The site posed a mixed chemical problem: its aliphatic side chains lay among glutamates, so a binder had to cover nonpolar surface while accommodating negative charge. The target was a bacterial MerR family transcriptional regulator, possibly a single domain of it, and the binder was a nanobody, numbered sequentially along its chain. All structures and outcomes described here were predicted by computation, and none was checked by experiment.

Target: MMKELMQGELLDEDVLMSINDLSHLCHIEPHFIIELVEYGVLEPRVDQREELFFSGENIGRIQTILRLTQDLEVNLSGAAVIVELLEELDKLRSKIHCLERHFNSK

Starting nanobody: QVQLVESGGGLVQAEGSLRLSCLVSGDNESFLITGWYRQAPGKQREFVARIINRRKTQYADSVRGRFTISKDNSKKTLYLQMGSLQPEDTAVYYCRLLGPSIYWGQGTQVTVSS

The predicted pose of the binder on its target:
């Protein structure tokens, strides 16, 4: 199911996209993708042909950045920090859920 | 259009140093992933160094510790500082810009004499 999502739904995390693919899918300009890489928000891969690709997990980061910059008018530097913090919170929540299951098993 | 012009090549003695420059000119596209490649006579073009973003760089094993890649966005210039040069470093060196499109420079010759 996730592997079929390039056609208008969320993409599989294993799918690799070019800058142009990502630009079209997320409705953003290629230069904005370049800025996101510079700020470390997006993690590109460089293949054997020295072409730039992005995994599907980057789509969620882009969507969050767009909400912060466009809807909340946060500048790009602030939005990049917020994305990093949100990801850390997600990791911590996952650990809390795991610990809660251990407590409940007793 | 984006154009890449390399400079700083030349003849240098073994154990010497050179600094290559690559001026990026044209429309206001930002650098994204920039790198240096080289091609020795009769060999395939090989990767030397690249900058992924402001904090992440990669080097070929053959140049690690001897070469340093850097860029100056205000001057739109990519640099390769080459130290401890050896005759096997003799090659044409190319800069490359990888963004929405792929750009190559024309190359600059580096010759290391013994």
């Amino acid at each position: 199911m996730m592997k079929e999502l390039m056609q208008g739904e969320l993409l599989d995390e294993d799918v690799l996209m070019s800058i142009n693919d990502l630009s079209h899918l997320c409705h953003i300009e290629p230069h904005f993708i370049i800025e996101l890489v510079e700020y470390g928000v997006l993690e590109p891969r460089v293949d054997q042909r020295e072409e730039l690709f992005f995994s599907g997990e980057n789509i969620g980061r882009i969507q969050t950045i767009l909400r912060l910059t466009q809807d909340l008018e946060v500048n790009l530097s602030g939005a990049a920090v917020i994305v990093e913090l949100l990801e850390e919170l997600d990791k911590l929540r996952s650990k809390i859920h795991c610990l809660e299951r251990h407590f409940n098993s007793k | 259009q984006v154009q890449l012009v390399e400079s700083g090549g030349g003849l240098v003695q073994a154990e010497g140093s050179l600094r290559l420059s690559c001026l990026v000119s044209g429309d206001n596209e930002s650098f994204l992933i920039t790198g240096w490649y080289r091609q020795a006579p009769g060999k395939q073009r090989e990767f030397v160094a690249r900058i992924i973003n402001r904090r992440k760089t990669q080097y070929a094993d053959s140049v690690r510790g001897r070469f340093t890649i850097s860029k100056d966005n205000s001057k739109k210039t990519l640099y390769l500082q080459m130290g401890s040069l050896q005759p096997e470093d003799t090659a044409v060196y190319y800069c490359r810009l990888l963004g929405p499109s792929i750009y190559w420079g024309q190359g600059t010759q580096v010759t290391v004499s013994s």

Initially, binder L32, I33, L98 and P100 covered a nonpolar patch comprising target P30, I34, P44, V46 and L52. Binder Y37, R50 and R96 converged on target E50. Substitutions below refer to the binder, and each mutant was made from, and compared with, the running best.

S30D (CDR1) with I102S (CDR3) was predicted to improve binding, and this mutant became the running best. D30 rested against target I34, which serine had only grazed, while S102 gave up isoleucine's marginal contact with target E50. Binder L32 also reached target F54, and R96 lost its packing against E50. Closer coverage of the helix bearing I34 may have helped, but neither substitution was tried alone.

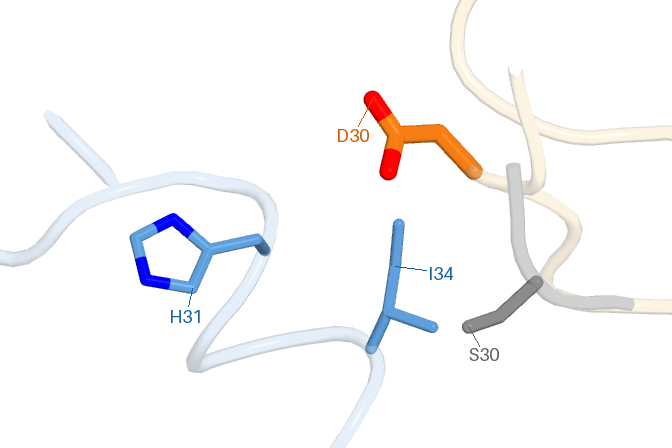
S30D near target H31 and I34, with the old binder laid onto the new pose; close-ups show old side chains in gray, new ones in orange and target residues in blue. The close-ups each come from a single predicted structure, whose polar contacts are dashed; only those that persist from model to model count as bonds in the text.

K56R in CDR2 left the modelled interaction about as strong and was not kept. Arginine preserved the salt bridge to target E43, although lysine's packing there was lost, as was a bridge from binder R55 to target E84. Either positive side chain apparently suited E43.

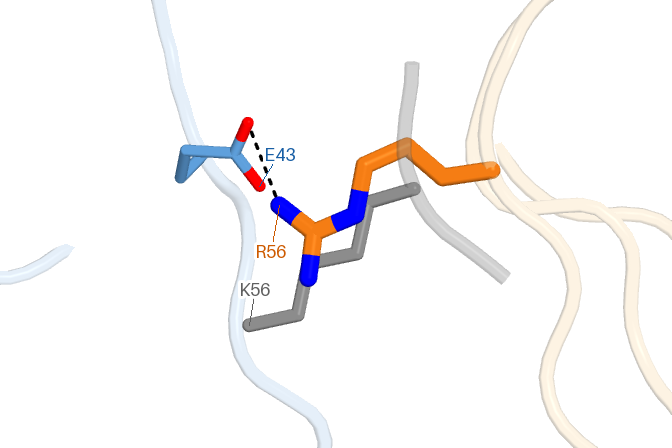
K56R beside target E43.

Combining I52M (CDR2) with P100Y (CDR3) made little difference to predicted binding, so the running best stood. Methionine lay against target P44, as isoleucine had. Tyrosine exchanged proline's contact with target I19 for packing on N20 and P30 and a hydrogen bond to N20, while binder I33 lost P44. Gains and losses may have cancelled.

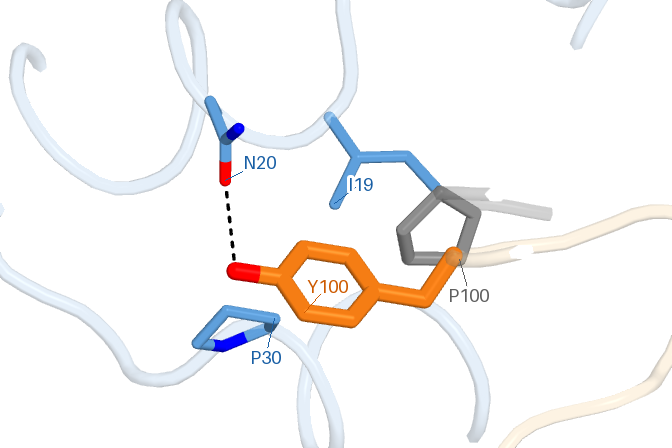
P100Y with target I19, N20 and P30.

With R54Y and R55W in CDR2, the modelled interaction got weaker, and the pair was dropped. R54 had leaned on target E38, and R55 had formed a salt bridge with target E84. The mutant could not be placed reliably, but replacing positive charges with bulky aromatic rings plausibly suited these acidic neighbors poorly.

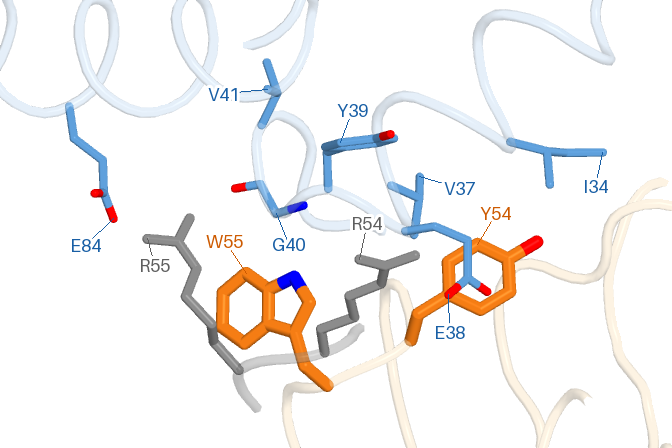
R54Y and R55W laid onto the earlier pose, near target E38, Y39 and E84.

L98Q in CDR3 strengthened the modelled interaction and was carried forward. Leucine had packed against target L52, whereas glutamine hydrogen-bonded to the backbone of target E50. Binder R96 gained a salt bridge to target E51, and R55 lost its bridge to E84. An amide that could satisfy the backbone of this strand seemed more useful than a nonpolar contact.

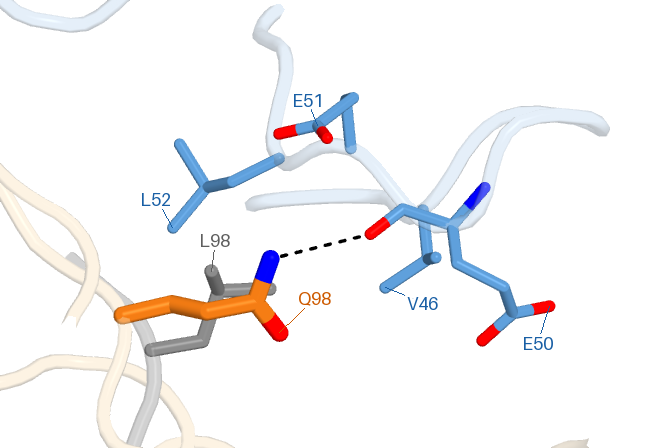
L98Q among target V46, E50, E51 and L52.

The CDR2 pair R50D and R54H was predicted to impair binding severely and was discarded. R50 had lain across target V46 and paired with E50, while R54 had paired with target E38. No dependable pose emerged. Losing those salt bridges and putting a negative charge near E50 were both likely costs.

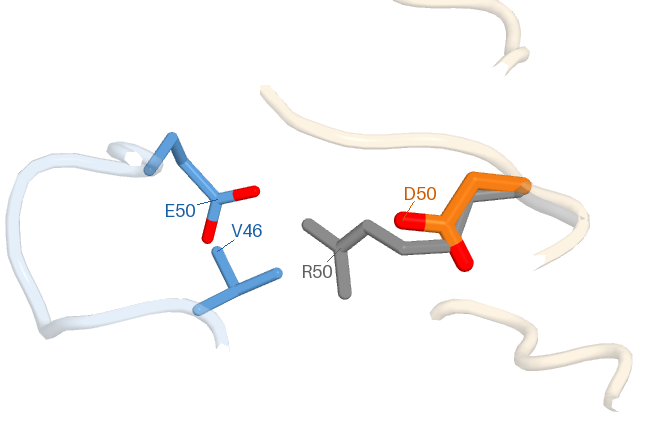
R50D laid onto the earlier pose, with target V46 and E50.

I33R (CDR1) together with G99P (CDR3) made the modelled interaction much weaker, and neither was retained. I33 had sat against target L52, and G99 had just brushed target I19. The mutant's position was uncertain; a charge on the nonpolar patch or a proline-constrained loop could each have been responsible.

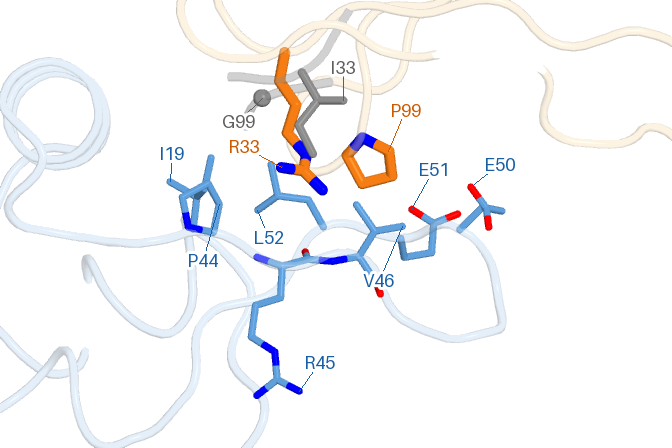
I33R and G99P laid onto the earlier pose, near target I19, P44, V46 and L52.

Q98G alone sharply impaired predicted binding and was rejected. Glycine removed the side chain of the residue that had hydrogen-bonded to the target E50 backbone, and no reliable complex was obtained. Added flexibility in CDR3 may have compounded the loss.

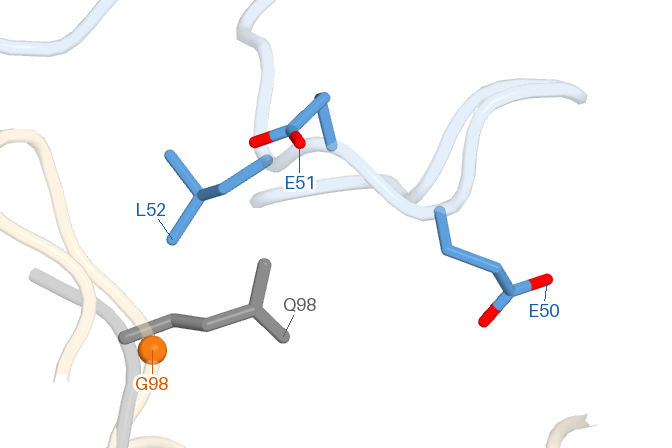
Q98G laid onto the earlier pose, beside target E50, E51 and L52.

F31I (CDR1) with N53I (CDR2) gave a stronger modelled interaction and a new running best. Position 31 had no persistent target contact before or after. N53 had touched target V37 and hydrogen-bonded to its backbone; isoleucine gave up that bond but packed against both V37 and E38. Binder R54 gained a hydrogen bond to the E38 backbone, while P100 lost contact with target I34. The contacts pointed to position 53, although an indirect effect of F31I could not be excluded.

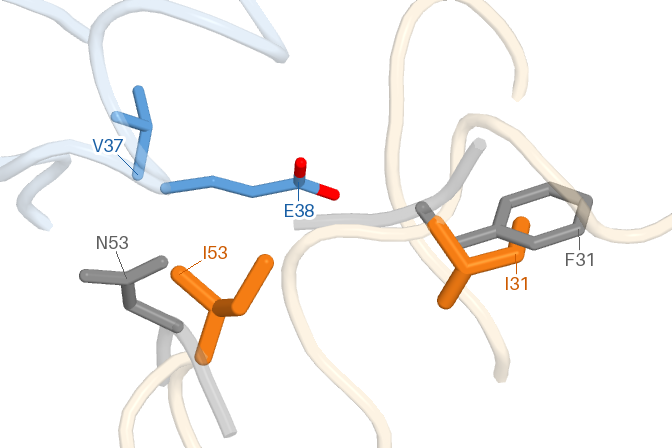
N53I and F31I, with target V37 and E38.

For L32T (CDR1) with G99N (CDR3), predicted binding was far poorer, and the mutant was set aside. L32 had nestled among target I19, I34, V37, L52 and F54, while G99 lay at the edge of I19. No pose could be assigned with confidence. The shorter, more polar threonine probably filled this nonpolar pocket badly, though asparagine may also have disturbed CDR3.

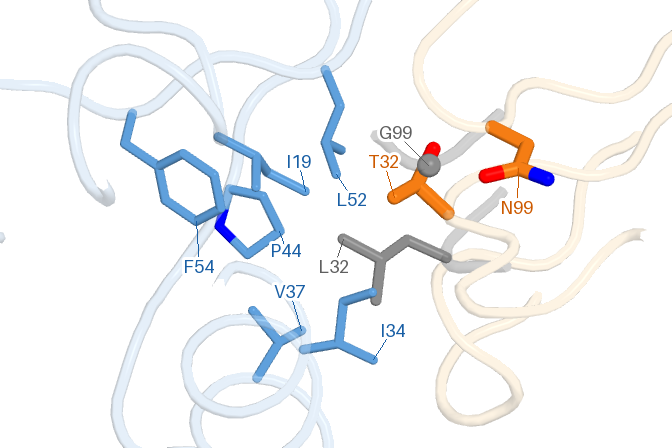
L32T and G99N, with target I19, I34, V37, L52 and F54.

L32E and I33V, both in CDR1, greatly weakened the modelled interaction and were not adopted. They placed a carboxylate where leucine had occupied the pocket and shortened the side chain that had met target L52. The binding geometry was unresolved, but burying a charge among nonpolar residues would be expected to be costly.

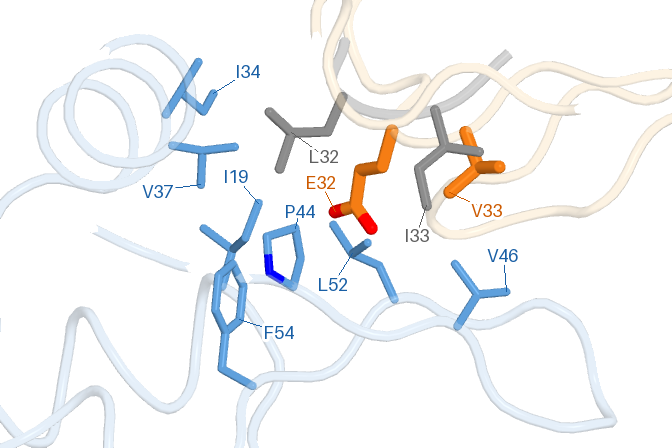
L32E and I33V, with target I34, V37, P44, V46 and L52.

A large loss of predicted binding followed L32S (CDR1) with R50S (CDR2), leaving the running best unchanged. Serine was presumably too small to replace either leucine in the pocket or arginine against target V46 and E50. The mutant lacked a credible pose, and the two effects could not be separated.

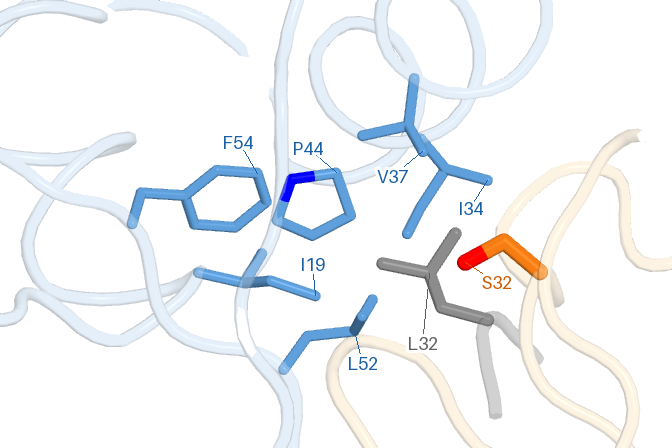
L32S with target I19, I34, V37, L52 and F54.

Q98R in CDR3 was predicted to impair binding heavily and was also left behind. Glutamine had bonded to the target E50 backbone, whereas the arginine mutant had no well-defined placement. Despite the nearby glutamates, a longer, positive side chain did not serve, perhaps because it fitted poorly or crowded binder R50 and R96.

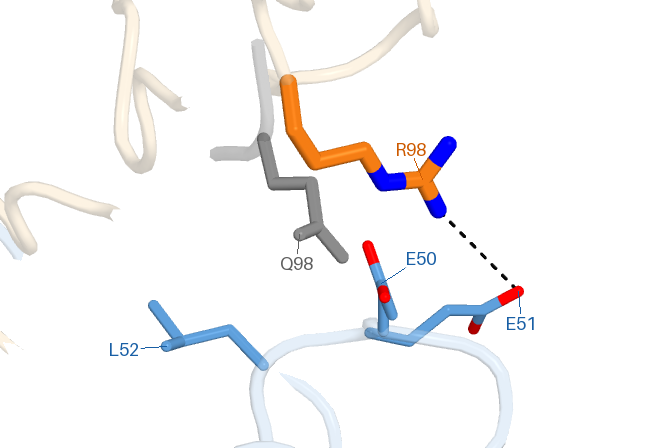
Q98R beside target E50, E51 and L52.

After S102N in CDR3, the modelled interaction was essentially unchanged, and serine was kept. Serine had made no lasting contact, and asparagine only skimmed target E51. Binder L32 lost target I19 and R54 lost its bond to the target E38 backbone, without evident cost. Position 102 appeared to be peripheral.

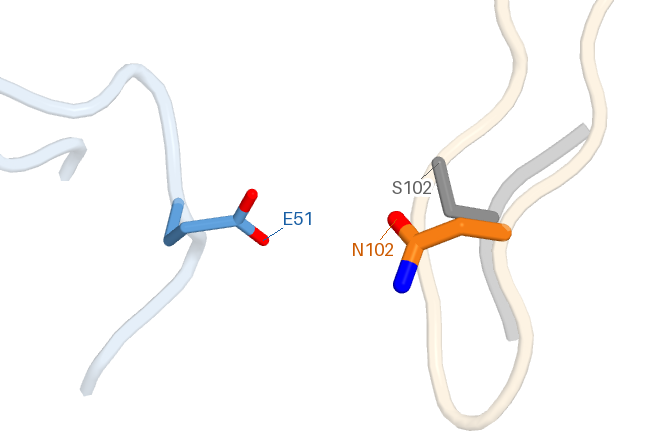
S102N near target E51.

P100I in CDR3 was predicted to improve binding and joined the running best. Proline had contacted target I19; isoleucine kept that contact and extended to P30 and I34. Binder L32 meanwhile traded I19 for target P44. A branched aliphatic side chain probably covered this nonpolar helical surface more fully than proline's compact ring.

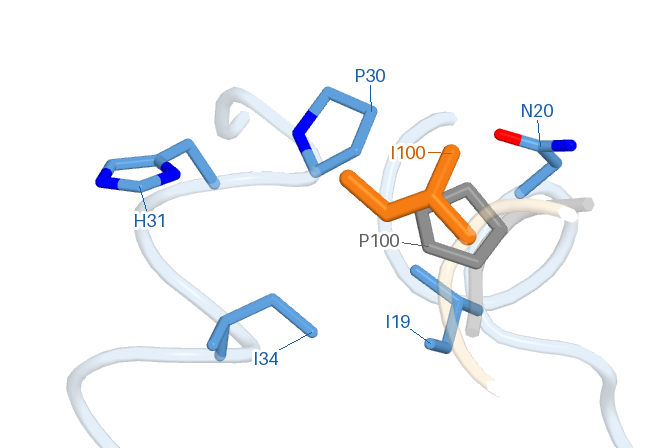
P100I with target I19, P30 and I34.

The modelled interaction became far weaker with I33F (CDR1) and Q98W (CDR3), which were not carried forward. F33 added target P44 and V46 to isoleucine's contact with L52, and W98 also lay on V46 and L52. However, glutamine's bond to the target E50 backbone disappeared, along with the salt bridge from binder R96 to target E51. The broader aromatic packing apparently did not compensate for those polar interactions.

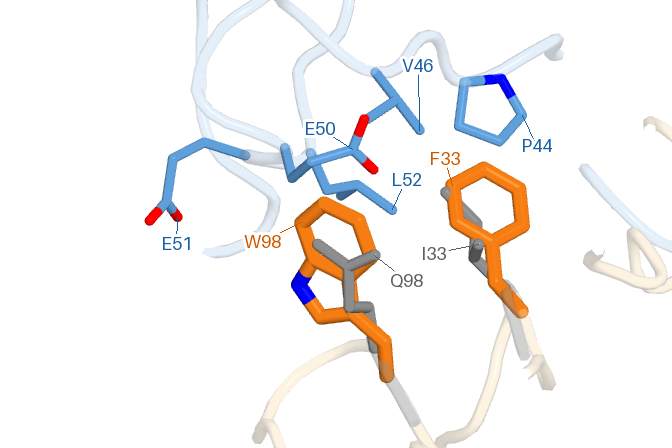
I33F and Q98W with target P44, V46, E50, E51 and L52.

I52L in CDR2 weakened the modelled interaction, so isoleucine stayed. Isoleucine had rested on target P44, but its isomer made no consistent contact. Since methionine had retained P44 in a mutant with little change in predicted binding, reaching that proline seemed to matter more than hydrophobicity alone.

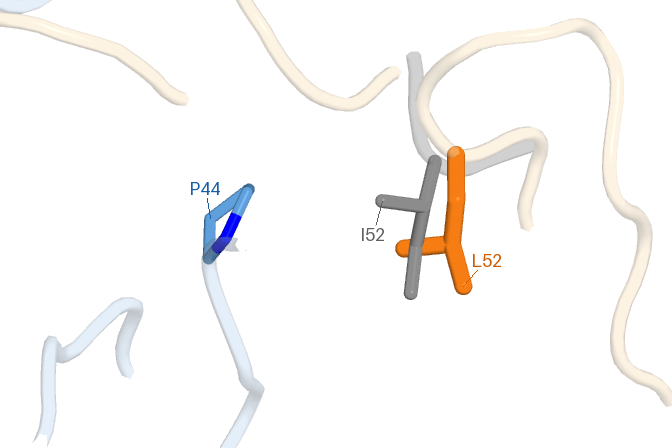
I52L beside target P44.

L32F (CDR1) with I100F (CDR3) was predicted to impair binding greatly and was rejected. L32 had packed against target I34, V37, P44 and L52, and I100 against I19, P30 and I34. No trustworthy pose was found. Tyrosine had been tolerated at position 100 in an earlier background, so crowding at position 32, or between the two rings, was a plausible cause.

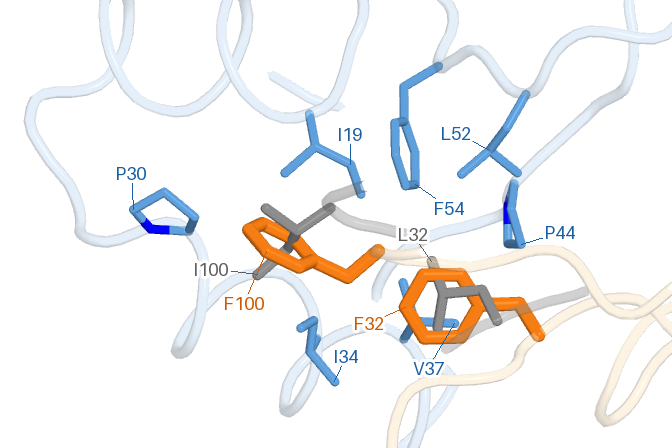
L32F and I100F with target I19, P30, I34, V37, P44 and L52.

The best design overall carried S30D, F31I, N53I, L98Q, P100I and I102S. Its modelled interaction was far stronger than that of the starting nanobody, although confidence in the interface was only moderate.

Final nanobody: QVQLVESGGGLVQAEGSLRLSCLVSGDNEDILITGWYRQAPGKQREFVARIIIRRKTQYADSVRGRFTISKDNSKKTLYLQMGSLQPEDTAVYYCRLQGISSYWGQGTQVTVSS

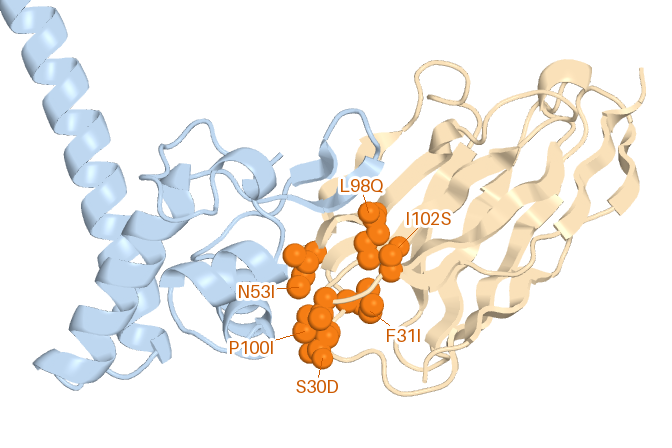
The final complex, with the target in pale blue, the binder in pale orange and side chains that differ from the start as orange spheres.

The predictions favored a closely fitted aliphatic core: binder L32 against target I34, V37, P44 and L52, with I33 on L52, I52 on P44, I53 on V37 and E38, and I100 on I19, P30 and I34. Around it they favored specific polar partners, above all glutamine at binder position 98 for the target E50 backbone. Binder Y37 and R50 also engaged E50, R96 bound its backbone and E51, D30 hydrogen-bonded to target H31, and lysine or arginine at position 56 paired with target E43.

They disfavored glycine or arginine at position 98 and leucine at position 52. On the less direct evidence of paired substitutions, they also argued against small, charged or aromatic replacements for L32, extra aromatic bulk at positions 33 and 98, replacing G99, and removing the CDR2 arginines that faced the target's glutamates.